Worked example: changing a nanobody that binds a Bartonella cobalamin-pathway enzyme

The target is cobalt-precorrin 5A hydrolase / precorrin-3B C17-methyltransferase from Bartonella, possibly only one domain of it. The binder is a nanobody.

Target sequence: MKAKTDMVISSSMPVFVGIGISSSATTGDMEKALEFLEKWNIAVFSTLEGKESNSLILLALQRLAVPLVTFSSEELETMTCFLKNPSDIVFQHKGCHGVAEAAALAASGKGGILLVEKTKIGGLTIAVAG

Starting binder sequence: QVQLQESGGGLVQAGDSLRLSCAASGRTSSIKVMGWFRQAPGKEREFVAASGKRGEYADSVKGRFTISRNNAKNTVYLQMNSLKPEDTAVYYCVADAEIVIPNGRGKVSYLYWGQGTQVTVSS

Here is the predicted structure of the unmutated complex.
Amino acid sequence: MKAKTDMVISSSMPVFVGIGISSSATTGDMEKALEFLEKWNIAVFSTLEGKESNSLILLALQRLAVPLVTFSSEELETMTCFLKNPSDIVFQHKGCHGVAEAAALAASGKGGILLVEKTKIGGLTIAVAG
Amino acid sequence: QVQLQESGGGLVQAGDSLRLSCAASGRTSSIKVMGWFRQAPGKEREFVAASGKRGEYADSVKGRFTISRNNAKNTVYLQMNSLKPEDTAVYYCVADAEIVIPNGRGKVSYLYWGQGTQVTVSS
Repeated sequence: MKAKTDMVISSSMPVFVGIGISSSATTGDMEKALEFLEKWNIAVFSTLEGKESNSLILLALQRLAVPLVTFSSEELETMTCFLKNPSDIVFQHKGCHGVAEAAALAASGKGGILLVEKTKIGGLTIAVAG
Repeated sequence: QVQLQESGGGLVQAGDSLRLSCAASGRTSSIKVMGWFRQAPGKEREFVAASGKRGEYADSVKGRFTISRNNAKNTVYLQMNSLKPEDTAVYYCVADAEIVIPNGRGKVSYLYWGQGTQVTVSS
């Protein structure tokens, strides 16, 4: 309840955030990422399984007050194989660029597209799908 | 779903030790991670510690605070040694607990909060 009463109303379209975290990521990196994400109506925050105790993940969940979705490496690998079909010559898809894009697309489900491609913020990588 | 109740806060002097406890109830089998945040007056909530394979700590408390968990009692503890006035805050227990989403992709969880317990460290 509290998080929703403080949120700036921007877009009604829900988006799905994916994040990759390296060992060099800092609290400052996450603060910058959260500032960027403030303009979106975020449905879930997603990443690779095993990151649930990571301090930056917990900070993000505290600030966003949204569910966390984690995916196994196997699940994310299915996302990185997008458009590897040679017969799909009308347009080209290079696959997902790492955990952030794969997690965002996996969370958005069928028909989801990247609205924000892989974006590095220090030791973090974020992506937004919708 | 999950309710969290902190205890063990109080007023202590710099250099003292204090142990916080947090008991979980409700759907406790769904809890994946327990941890602690704190909020000093006029400041944003900040991460303190989280239980996991190796415990994770904010830099400001490393070496002084130790998180531990008793799974049988669904309780997490925060042992706070060598307390400083900067540690003065309301300490919140948190739990990341799995929620069931039929036909959902991935594992979905949500972060639950306790009511908080005051720790005051006088110089």

Residues are numbered sequentially along each chain, not by an antibody scheme. Structures and binding outcomes alike are computed from modelled complexes, not measured in the laboratory.

The target site combines a helix carrying L58, L61 and Q62, a strand running through L68, V69 and T70, and a loop with E52, S53 and N54. In the starting binder, K32 in CDR1 forms a salt bridge with the target's E52, and V33 rests on E52 and S53. Framework residues F37, F47 and W113 cover L58, L59 and Q62. In CDR2, the side chain of E56 hydrogen-bonds to the backbone of S55. In CDR3, K107 and S109 pair backbone to backbone with T70 and L68, V108 sits against V69, Y110 against P67, and L111 against L61 and Q62.

It is G106Y that is being evaluated, and the resulting variant is predicted to be a far looser binder of the target than the starting design. G106, in CDR3, lies lightly against the target's V69, T70, F71 and E75. With tyrosine there, the model settles on no reliable placement, so the new contacts cannot be read. A likely reason is bulk: glycine has no side chain, and tyrosine brings a large one. The starting design remains the best so far.

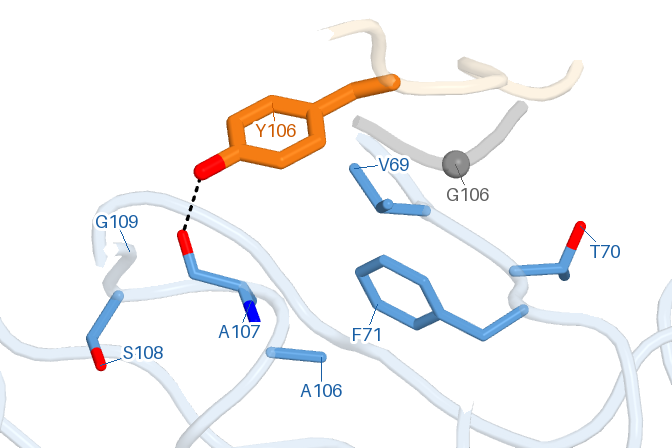
Close-up of G106Y, with the old side chain gray, the new one orange and the target's residues, including V69, T70 and F71, blue. In every panel, a dashed line is a polar contact in that particular model; the text counts only contacts that most of the models share.

G52Y + D96W + S109M + Y110K is predicted to be strongly unfavorable for binding. Before the changes, G52 in CDR2 grazes S53, while in CDR3 D96 lies near E52, L61 and L68, S109 pairs with the backbone of L68, and Y110 rests on P67. Afterward none of the four has a dependable position. Two of the newcomers are large aromatics, which may crowd the site, but the changes came together and no single one can be blamed. The variant is set aside.

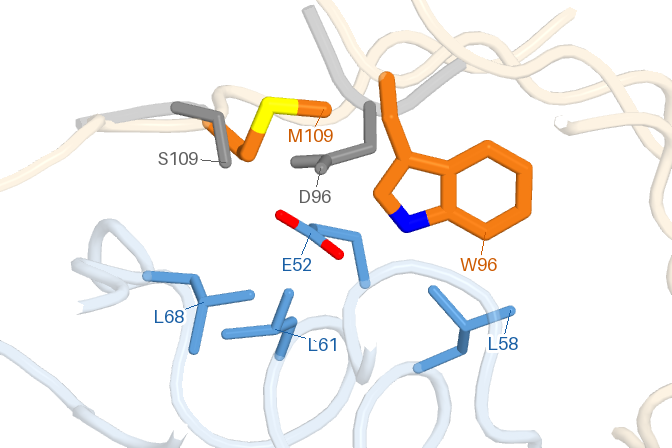
Close-up of D96W and S109M near the target's E52, L58, L61 and L68.

Were the binder to take on R105M + G106P + Y110R + L111R, the predicted result would be a large loss of binding. All four positions are in CDR3. R105 and G106 make light contact around V69 and F71, Y110 covers P67, and L111 covers L61 and Q62. The variant's placement is too uncertain to show what replaces these contacts. L111R does put a charge where a nonpolar side chain met L61, a plausible part of the trouble, though not an isolated one. Nothing is carried forward.

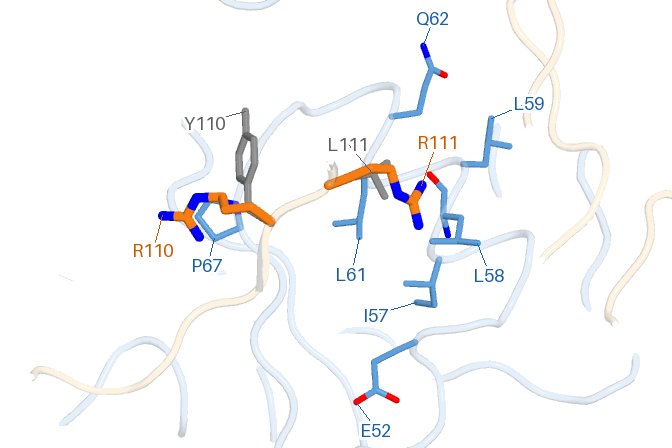
Close-up of L111R and Y110R, the variant laid onto the earlier design's pose, with the target's L61, Q62 and P67 among the residues drawn.

Under G106T, the predicted affinity of this binder moves sharply downward. This is the CDR3 glycine again, beside the target's V69, T70, F71 and E75, now given a side chain much smaller than tyrosine's. Once more the model offers no trustworthy placement. Since both a small and a large side chain fare badly here as single changes, the site probably has little room for any side chain at this position. The glycine stays.

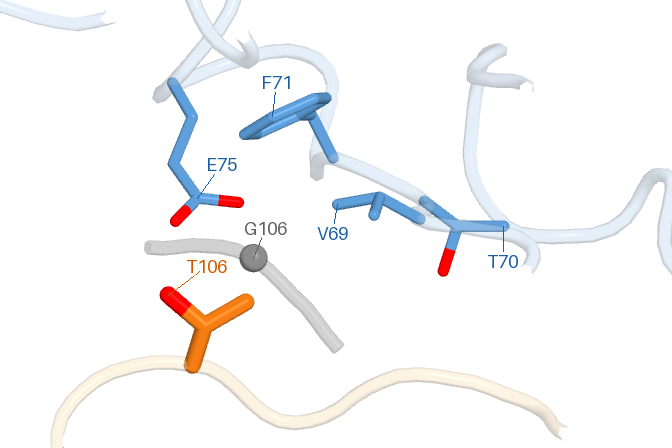
Close-up of G106T, the variant laid onto the earlier design's pose, with the target's V69, T70, F71 and E75.

When K32S + R105W + K107M + S109T is applied, contact with the target should, by prediction, weaken greatly. K32 is the CDR1 residue in a salt bridge with E52; R105 lightly meets V69, F71 and neighbors; K107 and S109 hold the backbone pairing with T70 and L68. None of the replacements can be placed reliably. Serine lacks the positive charge that answered E52, which may contribute, but the four changes are not separated. The best design so far is unchanged.

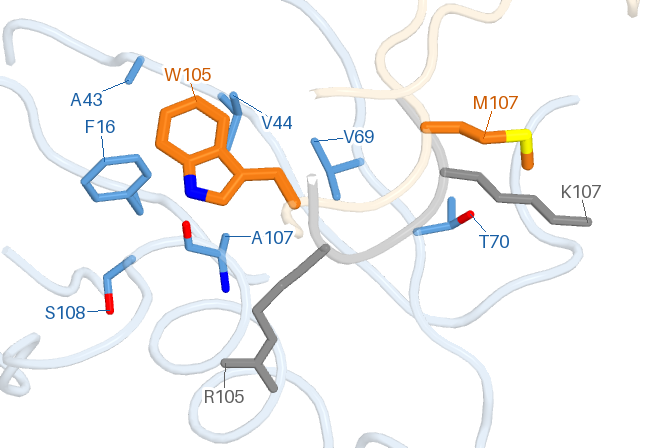
Close-up of R105W and K107M, with the target's V44, V69 and T70 among the residues drawn.

Consider E56N + R105K + G106M + S109D, which is predicted to worsen binding badly. E56 starts out against N54 and S55, with its side chain hydrogen-bonded to the backbone of S55, and the other three line the CDR3 contact with the V69 strand. Here the modelled binder takes up a different pose, in which none of the four changed residues keeps lasting contact with the target. The contacts show that the original arrangement is lost, but not which change upsets it. The variant is dropped.

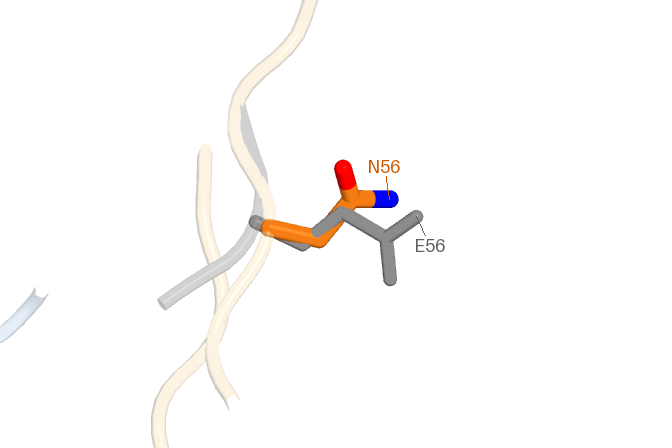
Close-up of E56N, the old binder laid onto the new pose, with no target residue close enough to be drawn.

It is G52E + R105K + Y110T + L111F that is being evaluated, and the resulting variant is predicted to be a far looser binder than the best design so far. G52 touches S53 only lightly and R105 lies loosely near F71, whereas Y110 rests on P67 and L111 on L61 and Q62. The new side chains have no dependable placement. Phenylalanine is bulkier than leucine and may not fit against L61, although the group leaves that unproven. The starting design is still the one to beat.

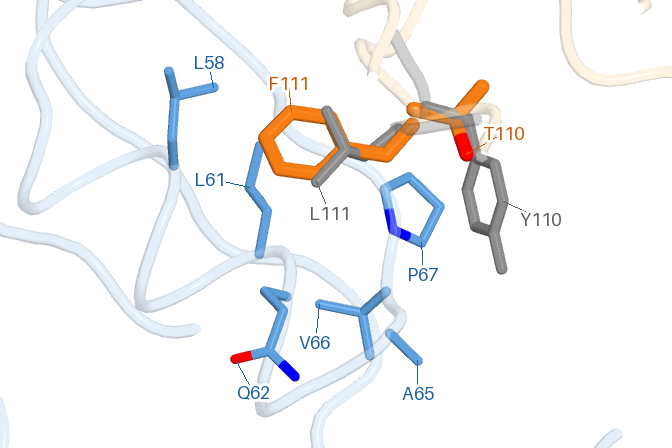
Close-up of L111F and Y110T, the variant laid onto the earlier design's pose, with the target's L61, Q62 and P67 among the residues drawn.

G104M is predicted to be favorable for binding, by a clear margin. G104, in CDR3, has no lasting contact with the target; M104 settles against V69. Both side chains are nonpolar, so the likely gain is a new hydrophobic contact where there was none. G104M is carried forward, and this variant becomes the best design so far.

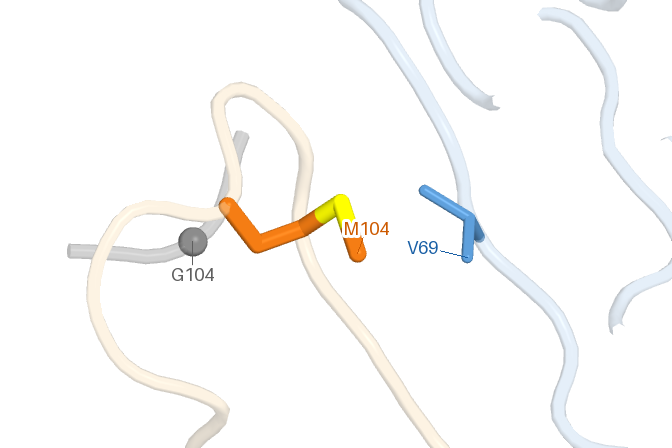
Close-up of G104M beside the target's V69.

Were the binder to take on S109R, the predicted result would be a large loss of binding. S109 pairs with the backbone of L68, and R109 keeps that pairing. It also lies against L68 and E52 and forms a salt bridge with E52. Elsewhere, L111 gives up its contact with Q62. Perhaps the long, charged side chain disturbs its surroundings more than the salt bridge repays, but the contacts alone do not account for so large a drop. Serine is kept.

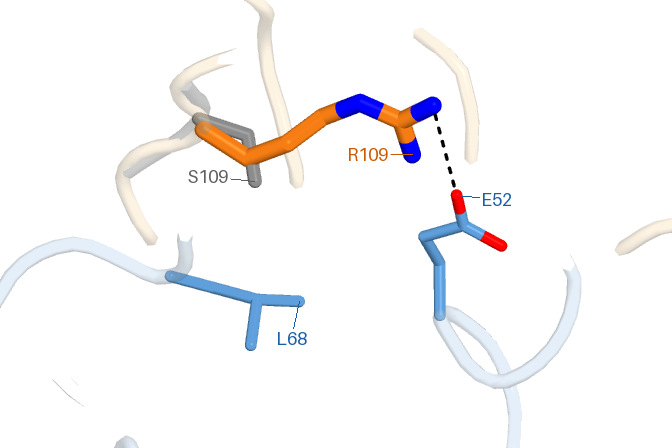
Close-up of S109R beside the target's E52 and L68.

Under R105N, the predicted affinity of this binder does not move. In the best design so far, R105 makes only light contact with F71, E75, T78 and M79; N105 makes equally light contact with V69, F71 and the target's A106. The arginine's charge seems to do little work here, since a shorter, uncharged side chain serves as well. With no gain to carry forward, R105 remains.

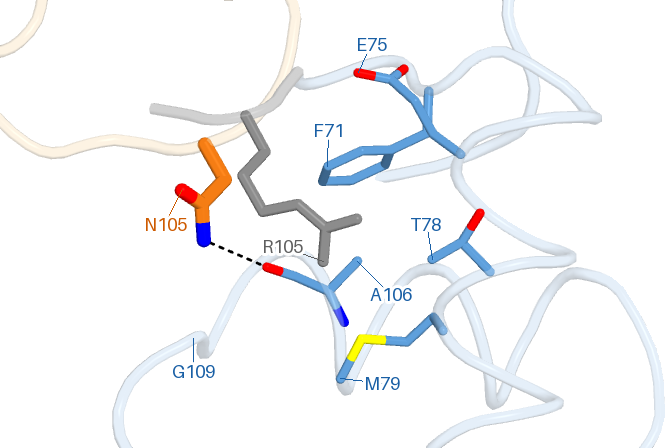
Close-up of R105N, with the target's F71, E75, T78 and M79 among the residues drawn.

When L111V is applied, contact with the target should, by prediction, weaken greatly. L111, at the end of CDR3, covers both L61 and Q62. V111 still reaches L61 but loses Q62. Valine is nonpolar too, so the likely shortfall is size: the smaller side chain covers less of the helix. Leucine stays in the best design so far.

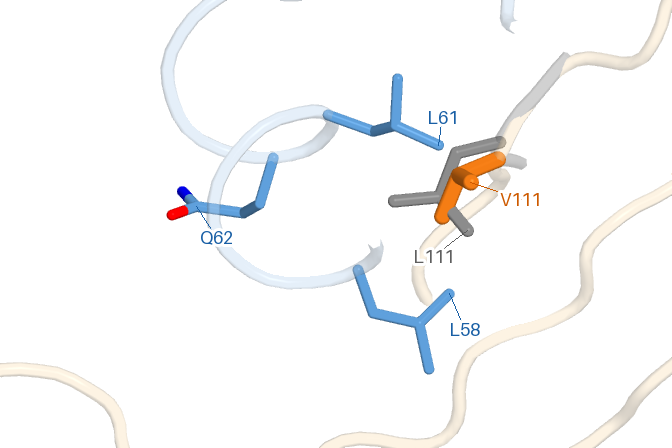
Close-up of L111V beside the target's L58, L61 and Q62.

Consider E56L + G106L + K107N + S109Y, which is predicted to worsen binding badly. E56 hydrogen-bonds through its side chain to both the backbone and the side chain of S55, G106 lies close to V69 and T70, and K107 and S109 pair with the target strand. None of the four new residues can be placed with any assurance. G106L again adds a side chain where glycine has none, a probable burden, but the other changes may share in the loss. None is kept.

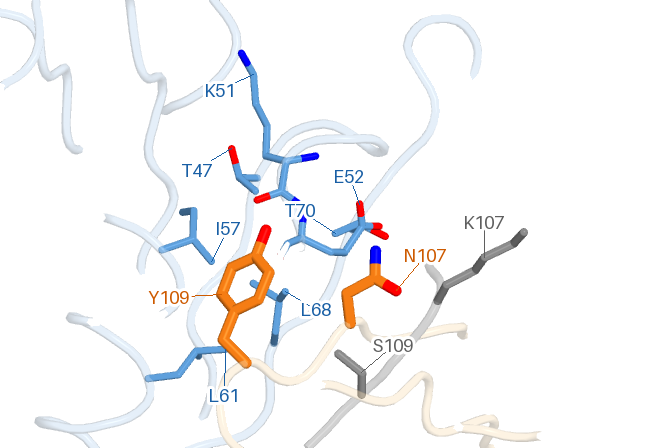
Close-up of S109Y and K107N, the variant laid onto the earlier design's pose, with the target's E52, L68 and T70 among the residues drawn.

It is D96L that is being evaluated, and the resulting variant is predicted to be a clearly tighter binder of the target than the best design so far. D96, at the start of CDR3, sits loosely near E52, L61 and L68. L96 lies firmly against E52, while Y110 loses a contact with V66. Aspartate and E52 are both negative, so removing that repulsion probably helps. D96L joins G104M in the new best design so far.

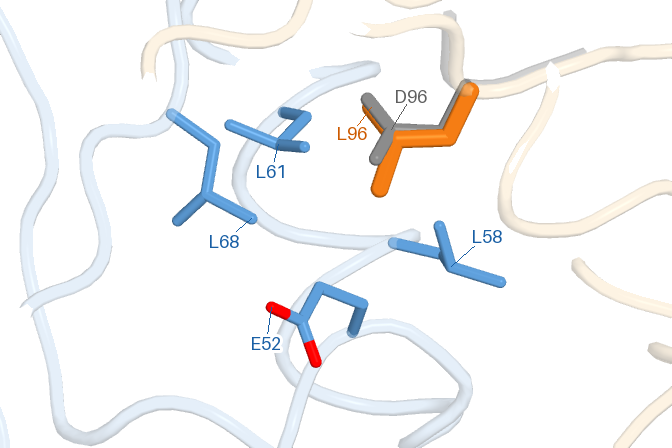
Close-up of D96L beside the target's E52, L58, L61 and L68.

L96Y is predicted to be strongly unfavorable for binding. L96 rests on E52, but the tyrosine has no reliable placement, so its contacts cannot be compared. Like leucine, tyrosine carries no negative charge, so relieving the repulsion with E52 is not enough by itself; the larger, more polar ring may simply fit poorly. L96 is retained.

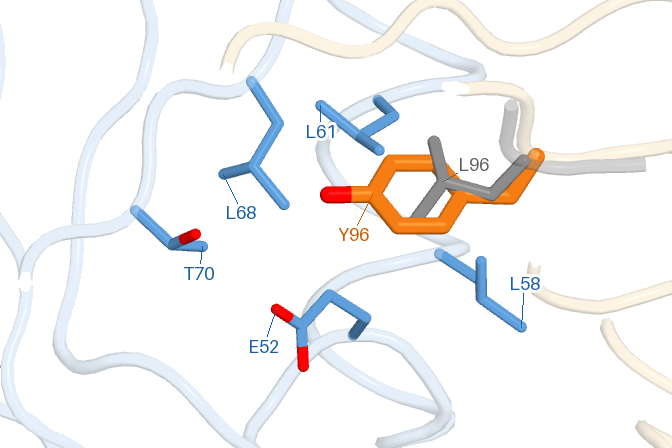
Close-up of L96Y, with the target's E52, L58, L61 and L68 among the residues drawn.

Were the binder to take on R105K, the predicted result would be no change in binding. The arginine's light contacts around V69, F71 and M79 give way to equally light ones with V69, F71 and T78. Away from the change, the binder's framework residue E44 loses a salt bridge with the target's R63, apparently at little cost. As with asparagine, the loose contact at this position probably explains its tolerance. The best design so far keeps R105.

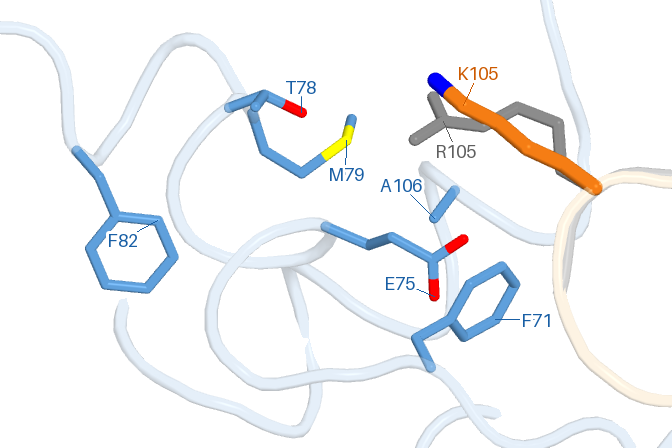
Close-up of R105K, with the target's F71, E75, T78 and M79 among the residues drawn.

Under G55T + N103G + K107R + Y110K, the predicted affinity of this binder moves clearly upward. K107 has a salt bridge with E49 and pairs with the backbone of T70; R107 keeps both and adds a salt bridge with E75. Y110 gives up P67, and K110 finds no lasting contact. Positions 55 and 103 have none before or after. Elsewhere, F47 gains L58, M104 gains V69 and the backbone of R54 hydrogen-bonds to S53, while E56 loses its packing against S55. The second acidic partner for R107 is a plausible source of the gain, but the four changes are not separated. All four are carried forward.

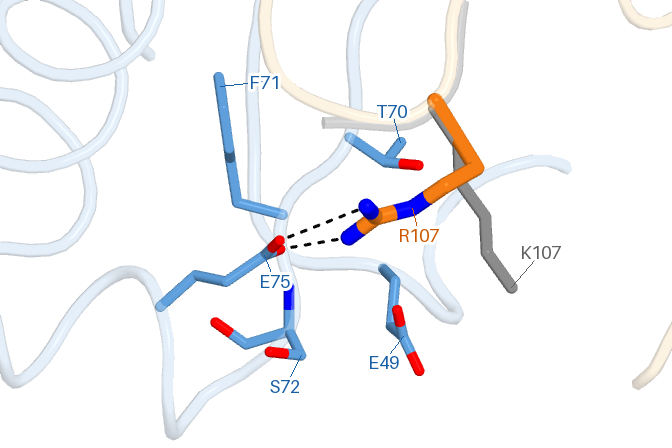
Close-up of K107R, with the target's E49, T70 and E75 among the residues drawn.

When L96I + G106T + R107K + V108S is applied, contact with the target should, by prediction, weaken greatly. I96 shifts from E52 to L58, and T106 has no steady contact. K107 keeps E49 but loses both E75 and the backbone pairing with T70, and S108 only grazes V69, where V108 sat firmly. Serine is smaller and more polar than valine, which suits V69 less well. G106T was already harmful alone in the starting design, so the loss cannot be assigned to any one change. The variant is rejected.

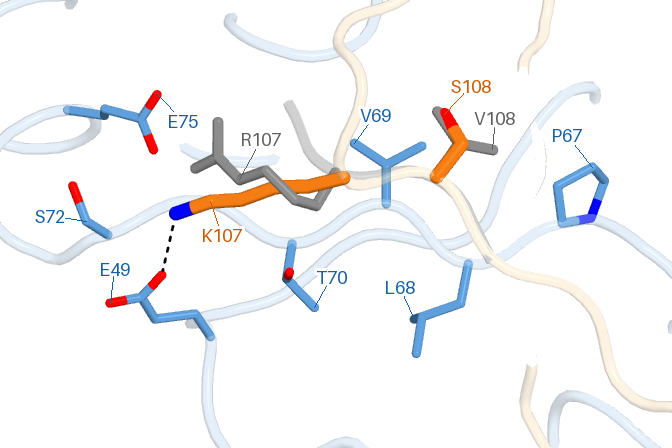
Close-up of R107K and V108S, with the target's E49, V69, T70 and E75 among the residues drawn.

Consider E56Q, which is predicted to leave binding alone. E56 lies against N54 and hydrogen-bonds through its side chain to the backbone and side chain of S55. Q56 keeps only light contact with S53, N54 and S55. Glutamine is similar in size but uncharged, so the negative charge is probably not essential here. E56 stays.

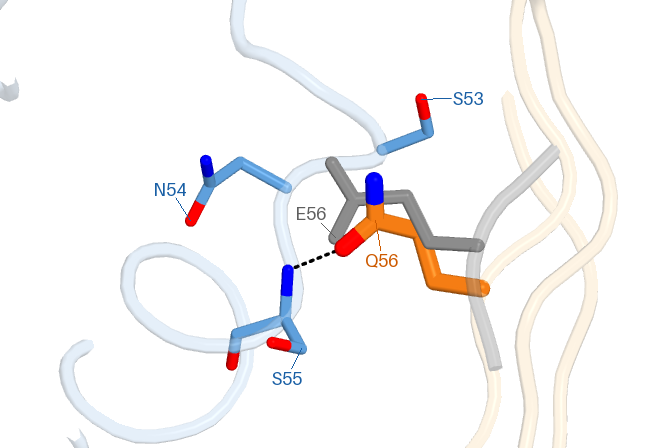
Close-up of E56Q beside the target's S53, N54 and S55.

The overall best is therefore the variant that added G55T + N103G + K107R + Y110K to G104M and D96L. It is predicted to bind far better than the starting design.

Final binder sequence: QVQLQESGGGLVQAGDSLRLSCAASGRTSSIKVMGWFRQAPGKEREFVAASGKRTEYADSVKGRFTISRNNAKNTVYLQMNSLKPEDTAVYYCVALAEIVIPGMRGRVSKLYWGQGTQVTVSS

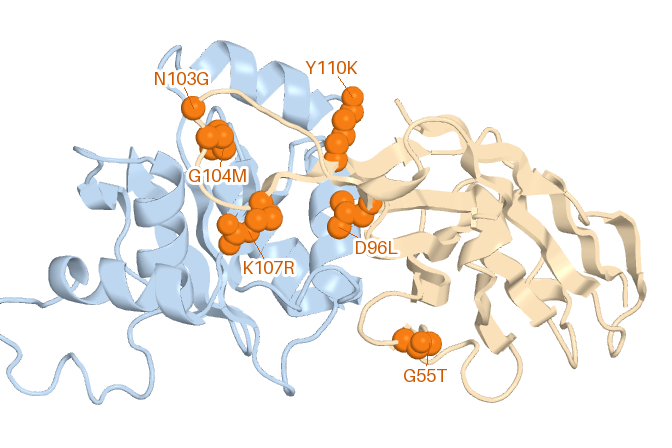
The whole final complex, with the target pale blue, the binder pale orange and the side chains that differ from the start shown as orange spheres.

What this target wants, so far as the predictions show, is a close-fitting CDR3. They favor leucine at 111, against L61 and Q62, since even valine loses heavily. They favor glycine at 106, where threonine and tyrosine each fail alone and every group containing a replacement also fails. Serine suits 109: arginine fails there despite gaining a salt bridge. At 96, near E52, leucine is favored over aspartate and tyrosine, and at 104 a nonpolar methionine reaches V69.

At 107, a long, positive side chain suits the acidic E49 and E75. Arginine is the better supported choice, though it was never tested apart from other changes. Valine at 108 matches V69, with the same reservation about its replacement. Positions 105 and 56 are more forgiving: asparagine or lysine serves at the first, and glutamine at the second. Tyrosine at 110 appears dispensable, since the best design does without it. V33, F37, F47 and W113 also line the interface, but they were never varied, so keeping them is prudent rather than proven. The main things to avoid are any side chain at 106, a trimmed one at 111, and the assumption that a new salt bridge must pay for the disturbance it brings.